User: What chemical problem does this site pose for a nanobody? The target is a putative transcription regulator from Clostridium.

Target sequence: MFSLGVIIMAKLIENPKDMIFQSAKSIAKSKGIDKVNIRLVAKDCGIAVGTIYNYFPQKKDLIIAIIEDFWSGAFKEIRKHNAENKDFLAQVTSTYNCLSFYLSNFKENWIHQLSFLKADEKMAGRKKEDEYFENVYGIIVRAIENDPKISENIWDEEFTKEKFASFVFNNMLIMLRSDEKHIGFFIQCLKKILYSK

Starting nanobody: EVQLVESGGGTVQPGGSLRLSCEVSGTLFDINIIGWDRQAPGKQRELVATITSYGFTNYADSVKGRFAISRDKDKNTVYLEMNNLKPEDTAVYYCDVFNFDFASGRMSLSWGQGTQVTVSS

Predicted complex (target, then binder):
Amino acid sequence: MFSLGVIIMAKLIENPKDMIFQSAKSIAKSKGIDKVNIRLVAKDCGIAVGTIYNYFPQKKDLIIAIIEDFWSGAFKEIRKHNAENKDFLAQVTSTYNCLSFYLSNFKENWIHQLSFLKADEKMAGRKKEDEYFENVYGIIVRAIENDPKISENIWDEEFTKEKFASFVFNNMLIMLRSDEKHIGFFIQCLKKILYSK
Amino acid sequence: EVQLVESGGGTVQPGGSLRLSCEVSGTLFDINIIGWDRQAPGKQRELVATITSYGFTNYADSVKGRFAISRDKDKNTVYLEMNNLKPEDTAVYYCDVFNFDFASGRMSLSWGQGTQVTVSS
């Protein structure tokens, strides 16, 4: 007769890739993303290190998978909260709160720690952020255009929707990196800009 | 710059099936999440499904069990198998990608021009 422990282990092994990933995620959440390593994951799963390399050839592959899961989850929640809401400022607030909440689920704010994943490379840091975020700005512009409370006559040759979208997004990134918990002042500034008489 | 081209849309009766394809070209960085959004007339765009570079999937509740996303890295193509289609699935379906490079700090969100799916009843 098979023991219950043998039956449980057989079910865990049915999806080794997912079992390995969930162990790595748990370690990242409890100890920090920089503490994820192959040996610790192998020990936690009760499997050989070689088995992990079949699915995740390098430590960075586990880290990338964890970061991808974070973004996938955060975007799902952001879109869920914003699906029926045409209020642009409420969307900015909801987006920020969701991202801040997802970051708080880790022991440390791993956005500060992304550089450790560059494996001996140094980043020049001189590229324009506008170049990196072109399509994100388009999403923000569409959200502005969909808000009927924002007058079309506030935009001109110098004060464009695109520049405003860049301003909003870049400030959100700064506040996320600094662990700012409340964006009330920023929202009030945007409100004065967008709803001025 | 990543470019996406959707295909496979069309008209189908309720209960029918369709397979959407998204051909991805350009530079994909270490972090890339590819997915499908849809936009029905008069509604905001909504997430349908995503797949990570390691094959992990996520689905909107409204399509769980009916839709399946998959990825063929050899062809740089992402598929959406849509089964048991309902009139409420009628929308323009957009393939999108979130793309992030740790080395440069570059990231982008890109999407295609969309493909129409119509479930007539």
């Amino acid at each position: 007769m098979f023991s219950l422990g043998v039956i449980i282990m057989a079910k865990l092994i049915e999806n080794p890739k997912d079992m390995i990933f969930q162990s790595a995620k748990s370690i990242a959440k409890s100890k920090g993303i920089d503490k994820v390593n192959i040996r610790l994951v192998a020990k936690d799963c009760g499997i050989a290190v070689g088995t992990i390399y079949n699915y995740f050839p390098q430590k960075k592959d586990l880290i990338i998978a964890i970061i991808e899961d974070f973004w996938s989850g955060a975007f799902k929640e952001i879109r869920k909260h914003n699906a029926e809401n045409k209020d642009f400022l409420a969307q900015v607030t909801s987006t920020y709160n969701c991202l801040s909440f997802y970051l708080s689920n880790f022991k440390e704010n791993w956005i500060h720690q992304l550089s450790f994943l560059k494996a001996d490379e140094k980043m020049a840091g001189r590229k324009k952020e506008d170049e990196y975020f072109e399509n994100v700005y388009g999403i923000i512009v569409r959200a502005i255009e969909n808000d009927p409370k924002i007058s079309e006559n506030i935009w001109d040759e110098e004060f464009t929707k695109e520049k405003f979208a860049s301003f909003v997004f870049n400030n959100m990134l700064i506040m996320l990196r600094s662990d700012e918990k409340h964006i009330g002042f920023f929202i009030q500034c945007l409100k004065k800009i967008l709803y001025s008489k | 710059e990543v470019q996406l081209v959707e295909s496979g849309g069309g008209t189908v009766q309720p209960g029918g099936s369709l397979r959407l394809s998204c051909e991805v070209s350009g530079t994909l960085f270490d972090i890339n999440i590819i997915g499908w959004d849809r936009q029905a007339p008069g509604k905001q765009r909504e997430l349908v499904a995503t797949i990570t570079s390691y094959g992990f999937t996520n689905y909107a509740d409204s399509v769980k069990g009916r839709f399946a996303i998959s990825r063929d890295k050899d062809k740089n193509t992402v598929y959406l198998e849509m089964n048991n289609l309902k009139p409420e699935d009628t929308a323009v379906y957009y393939c999108d990608v979130f793309n992030f490079d740790f080395a440069s700090g570059r990231m982008s969100l890109s999407w295609g021009q969309g493909t129409q799916v119509t479930v007539s009843s």

Advisor: The mostly helical surface mixes greasy side chains, such as Ile67, Trp71, Phe75 and Ile139, with charged ones, such as Glu68, Lys76 and Arg79. A binder has to cover the former without burying the latter unpaired. All structures and outcomes here are computed from modelled interfaces, not measured. Numbering is sequential along each chain, rather than by an antibody scheme.

User: The first round pairs p.Arg106Lys with p.Leu109Phe in the binder's CDR3. What happens?

Advisor: The pair ranks higher and becomes the working design. Arg106 only grazes target Lys127, whereas Lys106 rests on target Tyr132. Leu109 touches target Ile139; Phe109 also reaches Phe75 and Val136, and its backbone hydrogen-bonds to Asn135. The ring plausibly covers more hydrophobic surface, though neither mutation can be credited alone.

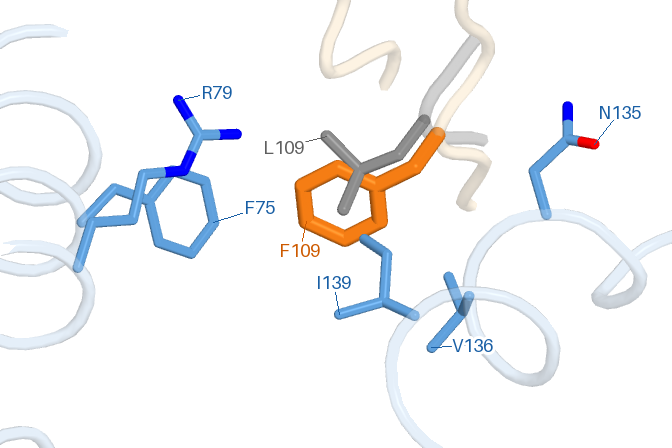
The binder's p.Leu109Phe near target Phe75, Val136 and Ile139, with the old side chain gray, the new one orange and target residues blue. Throughout, dashed lines are the polar contacts of just the one model drawn; some don't hold up in repeat predictions, and the text doesn't count them.

User: What about p.Ile33Ser in CDR1 with p.Tyr59Arg in CDR2?

Advisor: That variant ranks far lower. Ile33 ordinarily lies against target Glu68, Trp71 and Ser72, while Tyr59's backbone bonds to target Lys76. No reliable placement emerges afterward. Serine may remove hydrophobic cover, and arginine may repel the lysine.

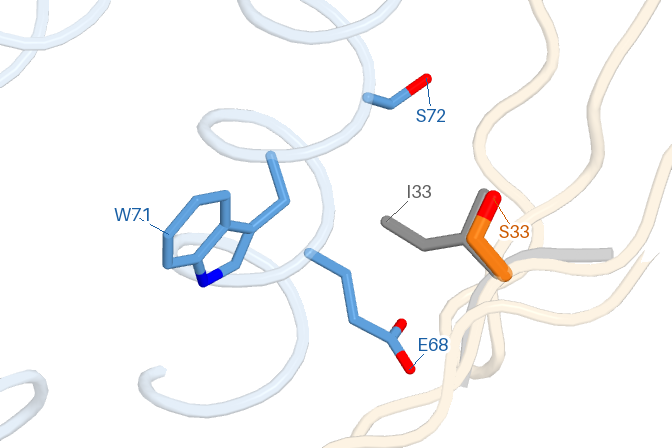
p.Ile33Ser beside target Glu68, Trp71 and Ser72, with the variant laid onto the earlier pose.

User: And p.Thr50Glu in CDR2?

Advisor: It is predicted to bind far worse. Thr50 hydrogen-bonds to target Ser72, but with glutamate the docking becomes uncertain. A longer, charged group may not fit where that small hydroxyl does.

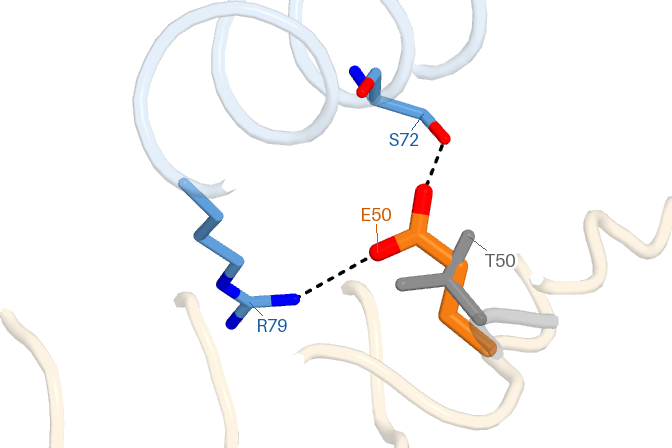
p.Thr50Glu near target Ser72 and Arg79.

User: How does p.Phe56Leu, also in CDR2, fare?

Advisor: It ranks lower. The binder's Phe56 nestles against target Lys17 and Phe21, and the leucine variant has no dependable pose. Greasiness alone may not replace a flat aromatic face.

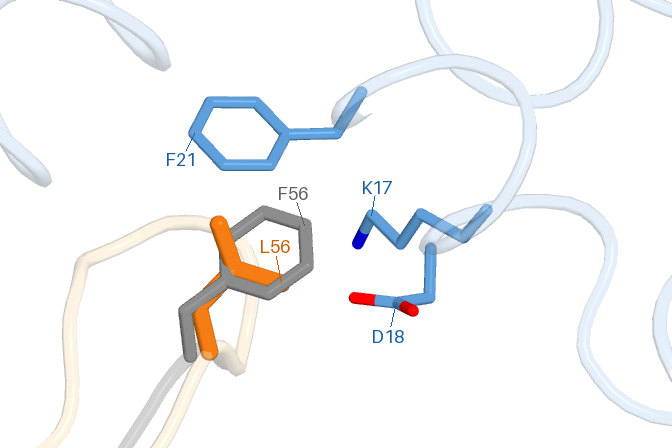
The binder's p.Phe56Leu near target Lys17, Asp18 and Phe21.

User: What does the same exchange do in CDR3, as p.Phe100Leu?

Advisor: Predicted binding is far better, so this mutation is carried forward. Phe100 merely brushes target Gln113 and Leu117, while Leu100 sits against Trp71. Binder Met107 leaves target Leu117 and forms backbone-to-backbone hydrogen bonds with Tyr132 and Glu134. Binder Ser108 also meets that glutamate, though binder Ser110 loses its bond to target Asn135. The smaller residue seems to let CDR3 settle along the target's backbone.

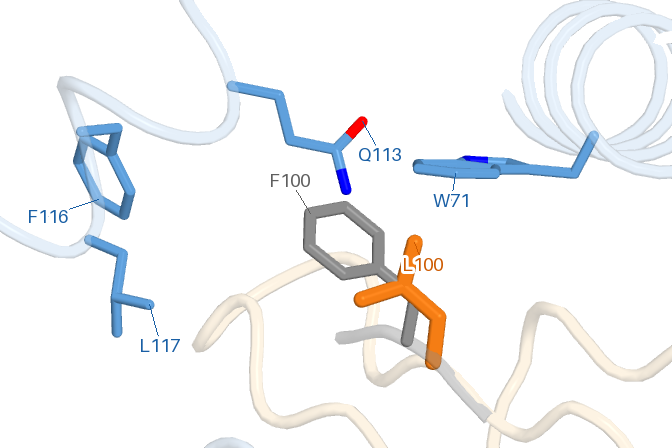
p.Phe100Leu among target Trp71, Gln113, Phe116 and Leu117.

User: Staying in CDR3, what of p.Phe98Pro plus p.Phe102Trp?

Advisor: Together they rank far lower. Phe98 covers target Trp71 and Phe75, and Phe102 touches target Ile67; the variant cannot be placed with confidence. Proline could distort the loop, or tryptophan could crowd it.

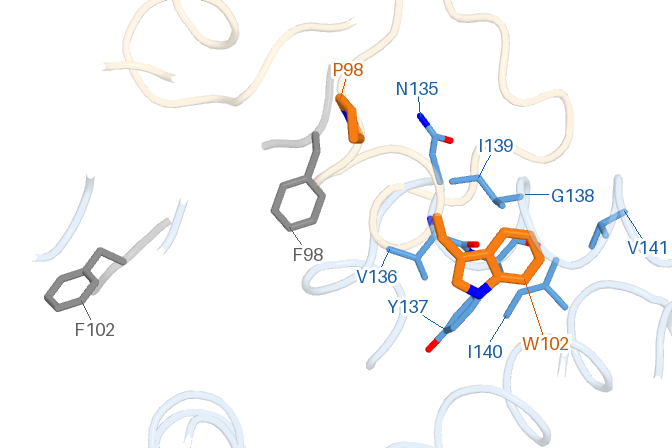
p.Phe98Pro and p.Phe102Trp laid onto the earlier pose, with target Asn135 through Val141 drawn.

User: And p.Phe102Met by itself?

Advisor: The ranking is essentially unchanged, and the working design keeps Phe102. Methionine preserves the contact with target Ile67, although binder Met107 slips off target Val136. A flexible hydrophobic chain appears to serve about as well as the ring here.

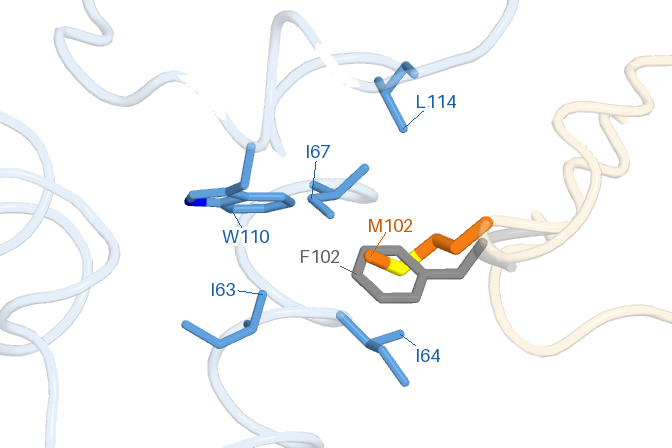
p.Phe102Met near target Ile63, Ile64 and Ile67.

User: Back in CDR2, what comes of p.Phe56Arg?

Advisor: It is predicted to bind far worse. Arginine forms salt bridges with target Asp18 and Asp69 and still touches Phe21, but gives up the ring's contacts with Lys17 and the target's own Phe56. Binder Ile31 also leaves target Glu68, and binder Met107 leaves target Val136. Taken with leucine, this suggests aromatic packing that exposed ion pairs cannot replace.

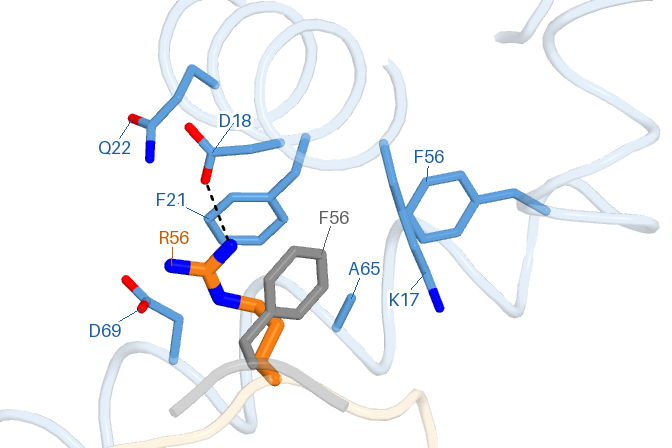
The binder's p.Phe56Arg near target Lys17, Asp18, Phe21 and Asp69.

User: How about nearby p.Asn58Ala?

Advisor: Alanine ranks lower. Asn58 hydrogen-bonds to target Ser72 and leans on Lys76, whereas a methyl group scarcely reaches either. Binder Leu100 picks up target Phe116, apparently too little to offset the missing amide.

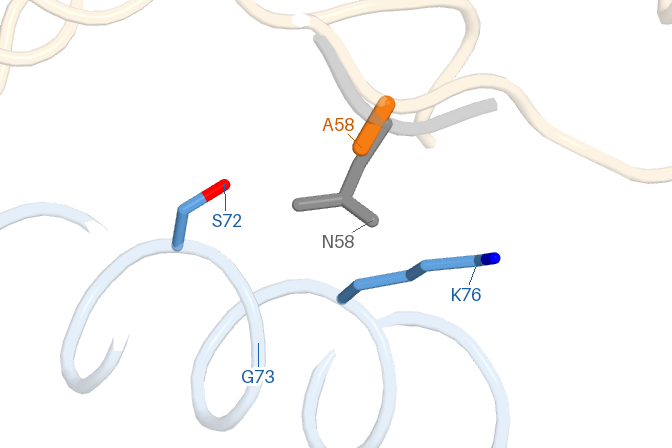
p.Asn58Ala near target Ser72, Gly73 and Lys76.

User: The next round combines p.Gly55Tyr in CDR2 and p.Ser104Asp in CDR3. What is the result?

Advisor: Predicted binding is worse. Tyr55, like the glycine, only skims target Lys17. Ser104 lightly touches target Tyr132, but Asp104 finds no lasting partner. The binder shifts: its Asn58 leaves target Lys76, and its Met107 loses both target Phe133 and the backbone bond to Tyr132. Either mutation could be responsible.

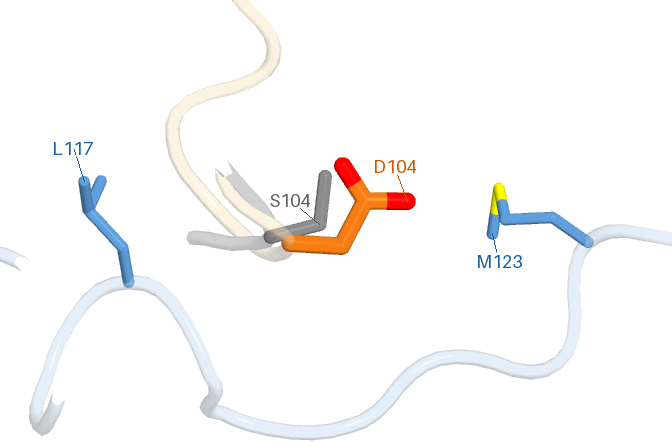
p.Ser104Asp near target Leu117 and Met123, with the old binder laid onto the new pose.

User: What about p.Gly105Asn in CDR3?

Advisor: This ranks lower. Glycine's faint contact with target Tyr132 disappears, and asparagine makes no stable replacement. Binder Met107 loses its backbone bonds to target Tyr132 and Glu134, while binder Lys64 approaches the likewise positive target Lys76. The loop may need glycine's flexibility.

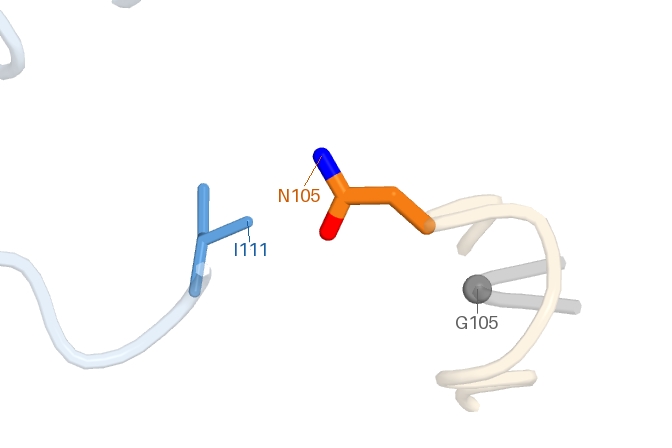
p.Gly105Asn with target Ile111.

User: And p.Ser104Arg alone?

Advisor: It is predicted to bind worse. Arginine gives up serine's light touch on target Tyr132 and holds nothing consistently. Binder Met107 gains target Phe169 but loses the same backbone bonds, and binder Ser108 leaves target Glu134. With both charges tried, a small neutral residue looks preferable, although aspartate is never tested alone.

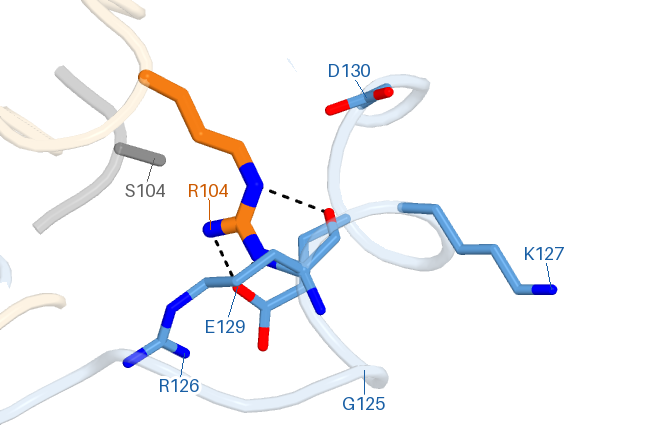
p.Ser104Arg near target Arg126, Lys127, Glu129 and Asp130, with the old binder laid onto the new pose.

User: What does p.Asn99Gln in CDR3 do?

Advisor: Glutamine ranks higher and joins the working design. Neither amide keeps a regular contact with the target. Yet binder Lys106 gains a salt bridge and Ser108 a hydrogen bond, both to target Glu134, while binder Asp30 leaves target Ile64. The effect is presumably indirect, through loop shape; the contacts do not show how.

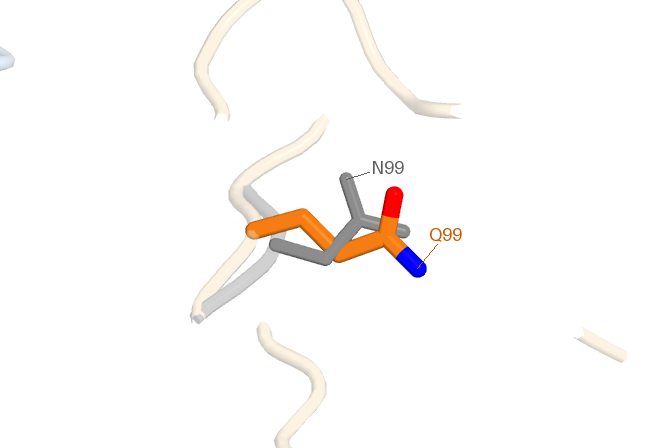
p.Asn99Gln, with no target residue close enough to be drawn.

User: How does p.Thr52Arg in CDR2 compare?

Advisor: It ranks lower. Thr52 rests on target Glu68; arginine adds Ser72 and a salt bridge to Asp69, but the binder repositions. Its Gly105 and Met107 now bond to the backbone of target Lys118, and its Lys106 trades target Tyr132 and Glu134 for Asp120. Binder Gln44 also leaves target Lys86. The local gain seems to cost a better CDR3 arrangement.

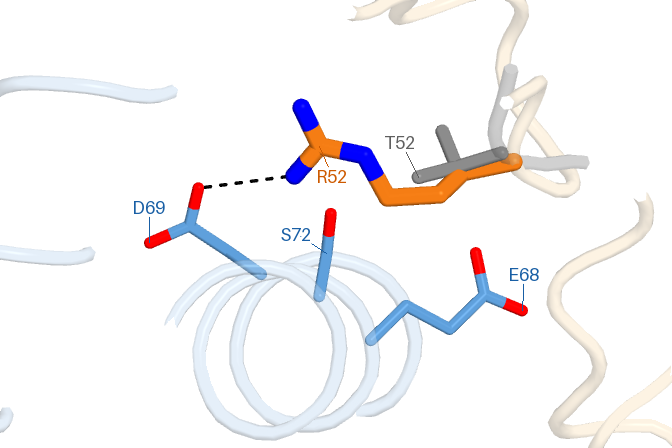
p.Thr52Arg beside target Glu68, Asp69 and Ser72.

User: And p.Tyr59Leu in CDR2 with p.Phe98Leu in CDR3?

Advisor: The combination is predicted to bind far worse. Either residue at binder position 59 hardly meets target Lys76. Leu98 keeps target Phe75 but, unlike phenylalanine, misses Trp71. Binder Lys106 loses its salt bridge, and Met107 its backbone bonds to target Tyr132 and Glu134. The missing ring at 98 is a plausible cause, but is not isolated.

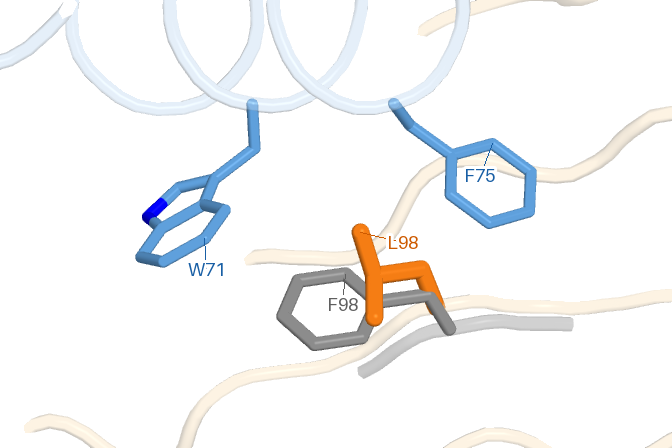
p.Phe98Leu beside target Trp71 and Phe75.

User: Which design is best overall, and what does this target want?

Advisor: The best carries p.Asn99Gln, p.Phe100Leu, p.Arg106Lys and p.Leu109Phe. It ranks far higher than the start, with a confidently modelled interface.

Final sequence: EVQLVESGGGTVQPGGSLRLSCEVSGTLFDINIIGWDRQAPGKQRELVATITSYGFTNYADSVKGRFAISRDKDKNTVYLEMNNLKPEDTAVYYCDVFQLDFASGKMSFSWGQGTQVTVSS

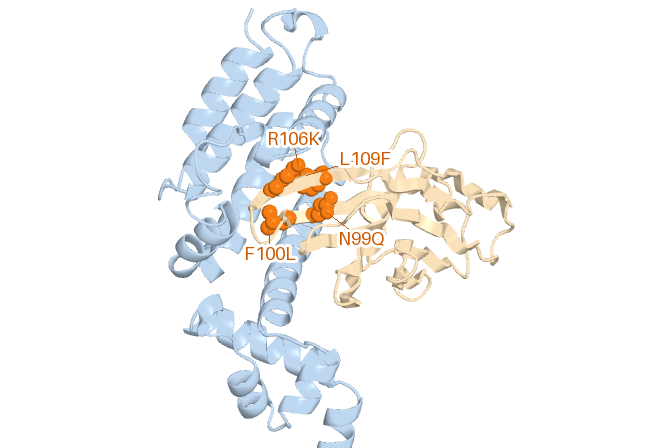
The final complex, with the target pale blue, the binder pale orange and side chains differing from the start as orange spheres.

The predictions favor hydrophobic cover for target Trp71, Phe75, Val136 and Ile139, supplied by binder Ile33, Phe98, Met107 and Phe109. They prefer an aromatic ring at binder 56 against target Phe21, leucine over phenylalanine at 100, and either phenylalanine or methionine at 102 against target Ile67.

Around that core, binder Asn32 and Ser53 hydrogen-bond to target Glu68, binder Tyr54 to target Asp61, and binder Asn58 to target Ser72. Binder Asp37 and Asp96 pair with target Arg79.

The predictions also favor a CDR3 lying backbone to backbone with target Tyr132 and Glu134, with Gln99, small Ser104 and Gly105, and Lys106 reaching that glutamate. They disfavor trimming Asn58 or putting long charged side chains at binder 50, 52, 56 or 104, even where a new salt bridge forms.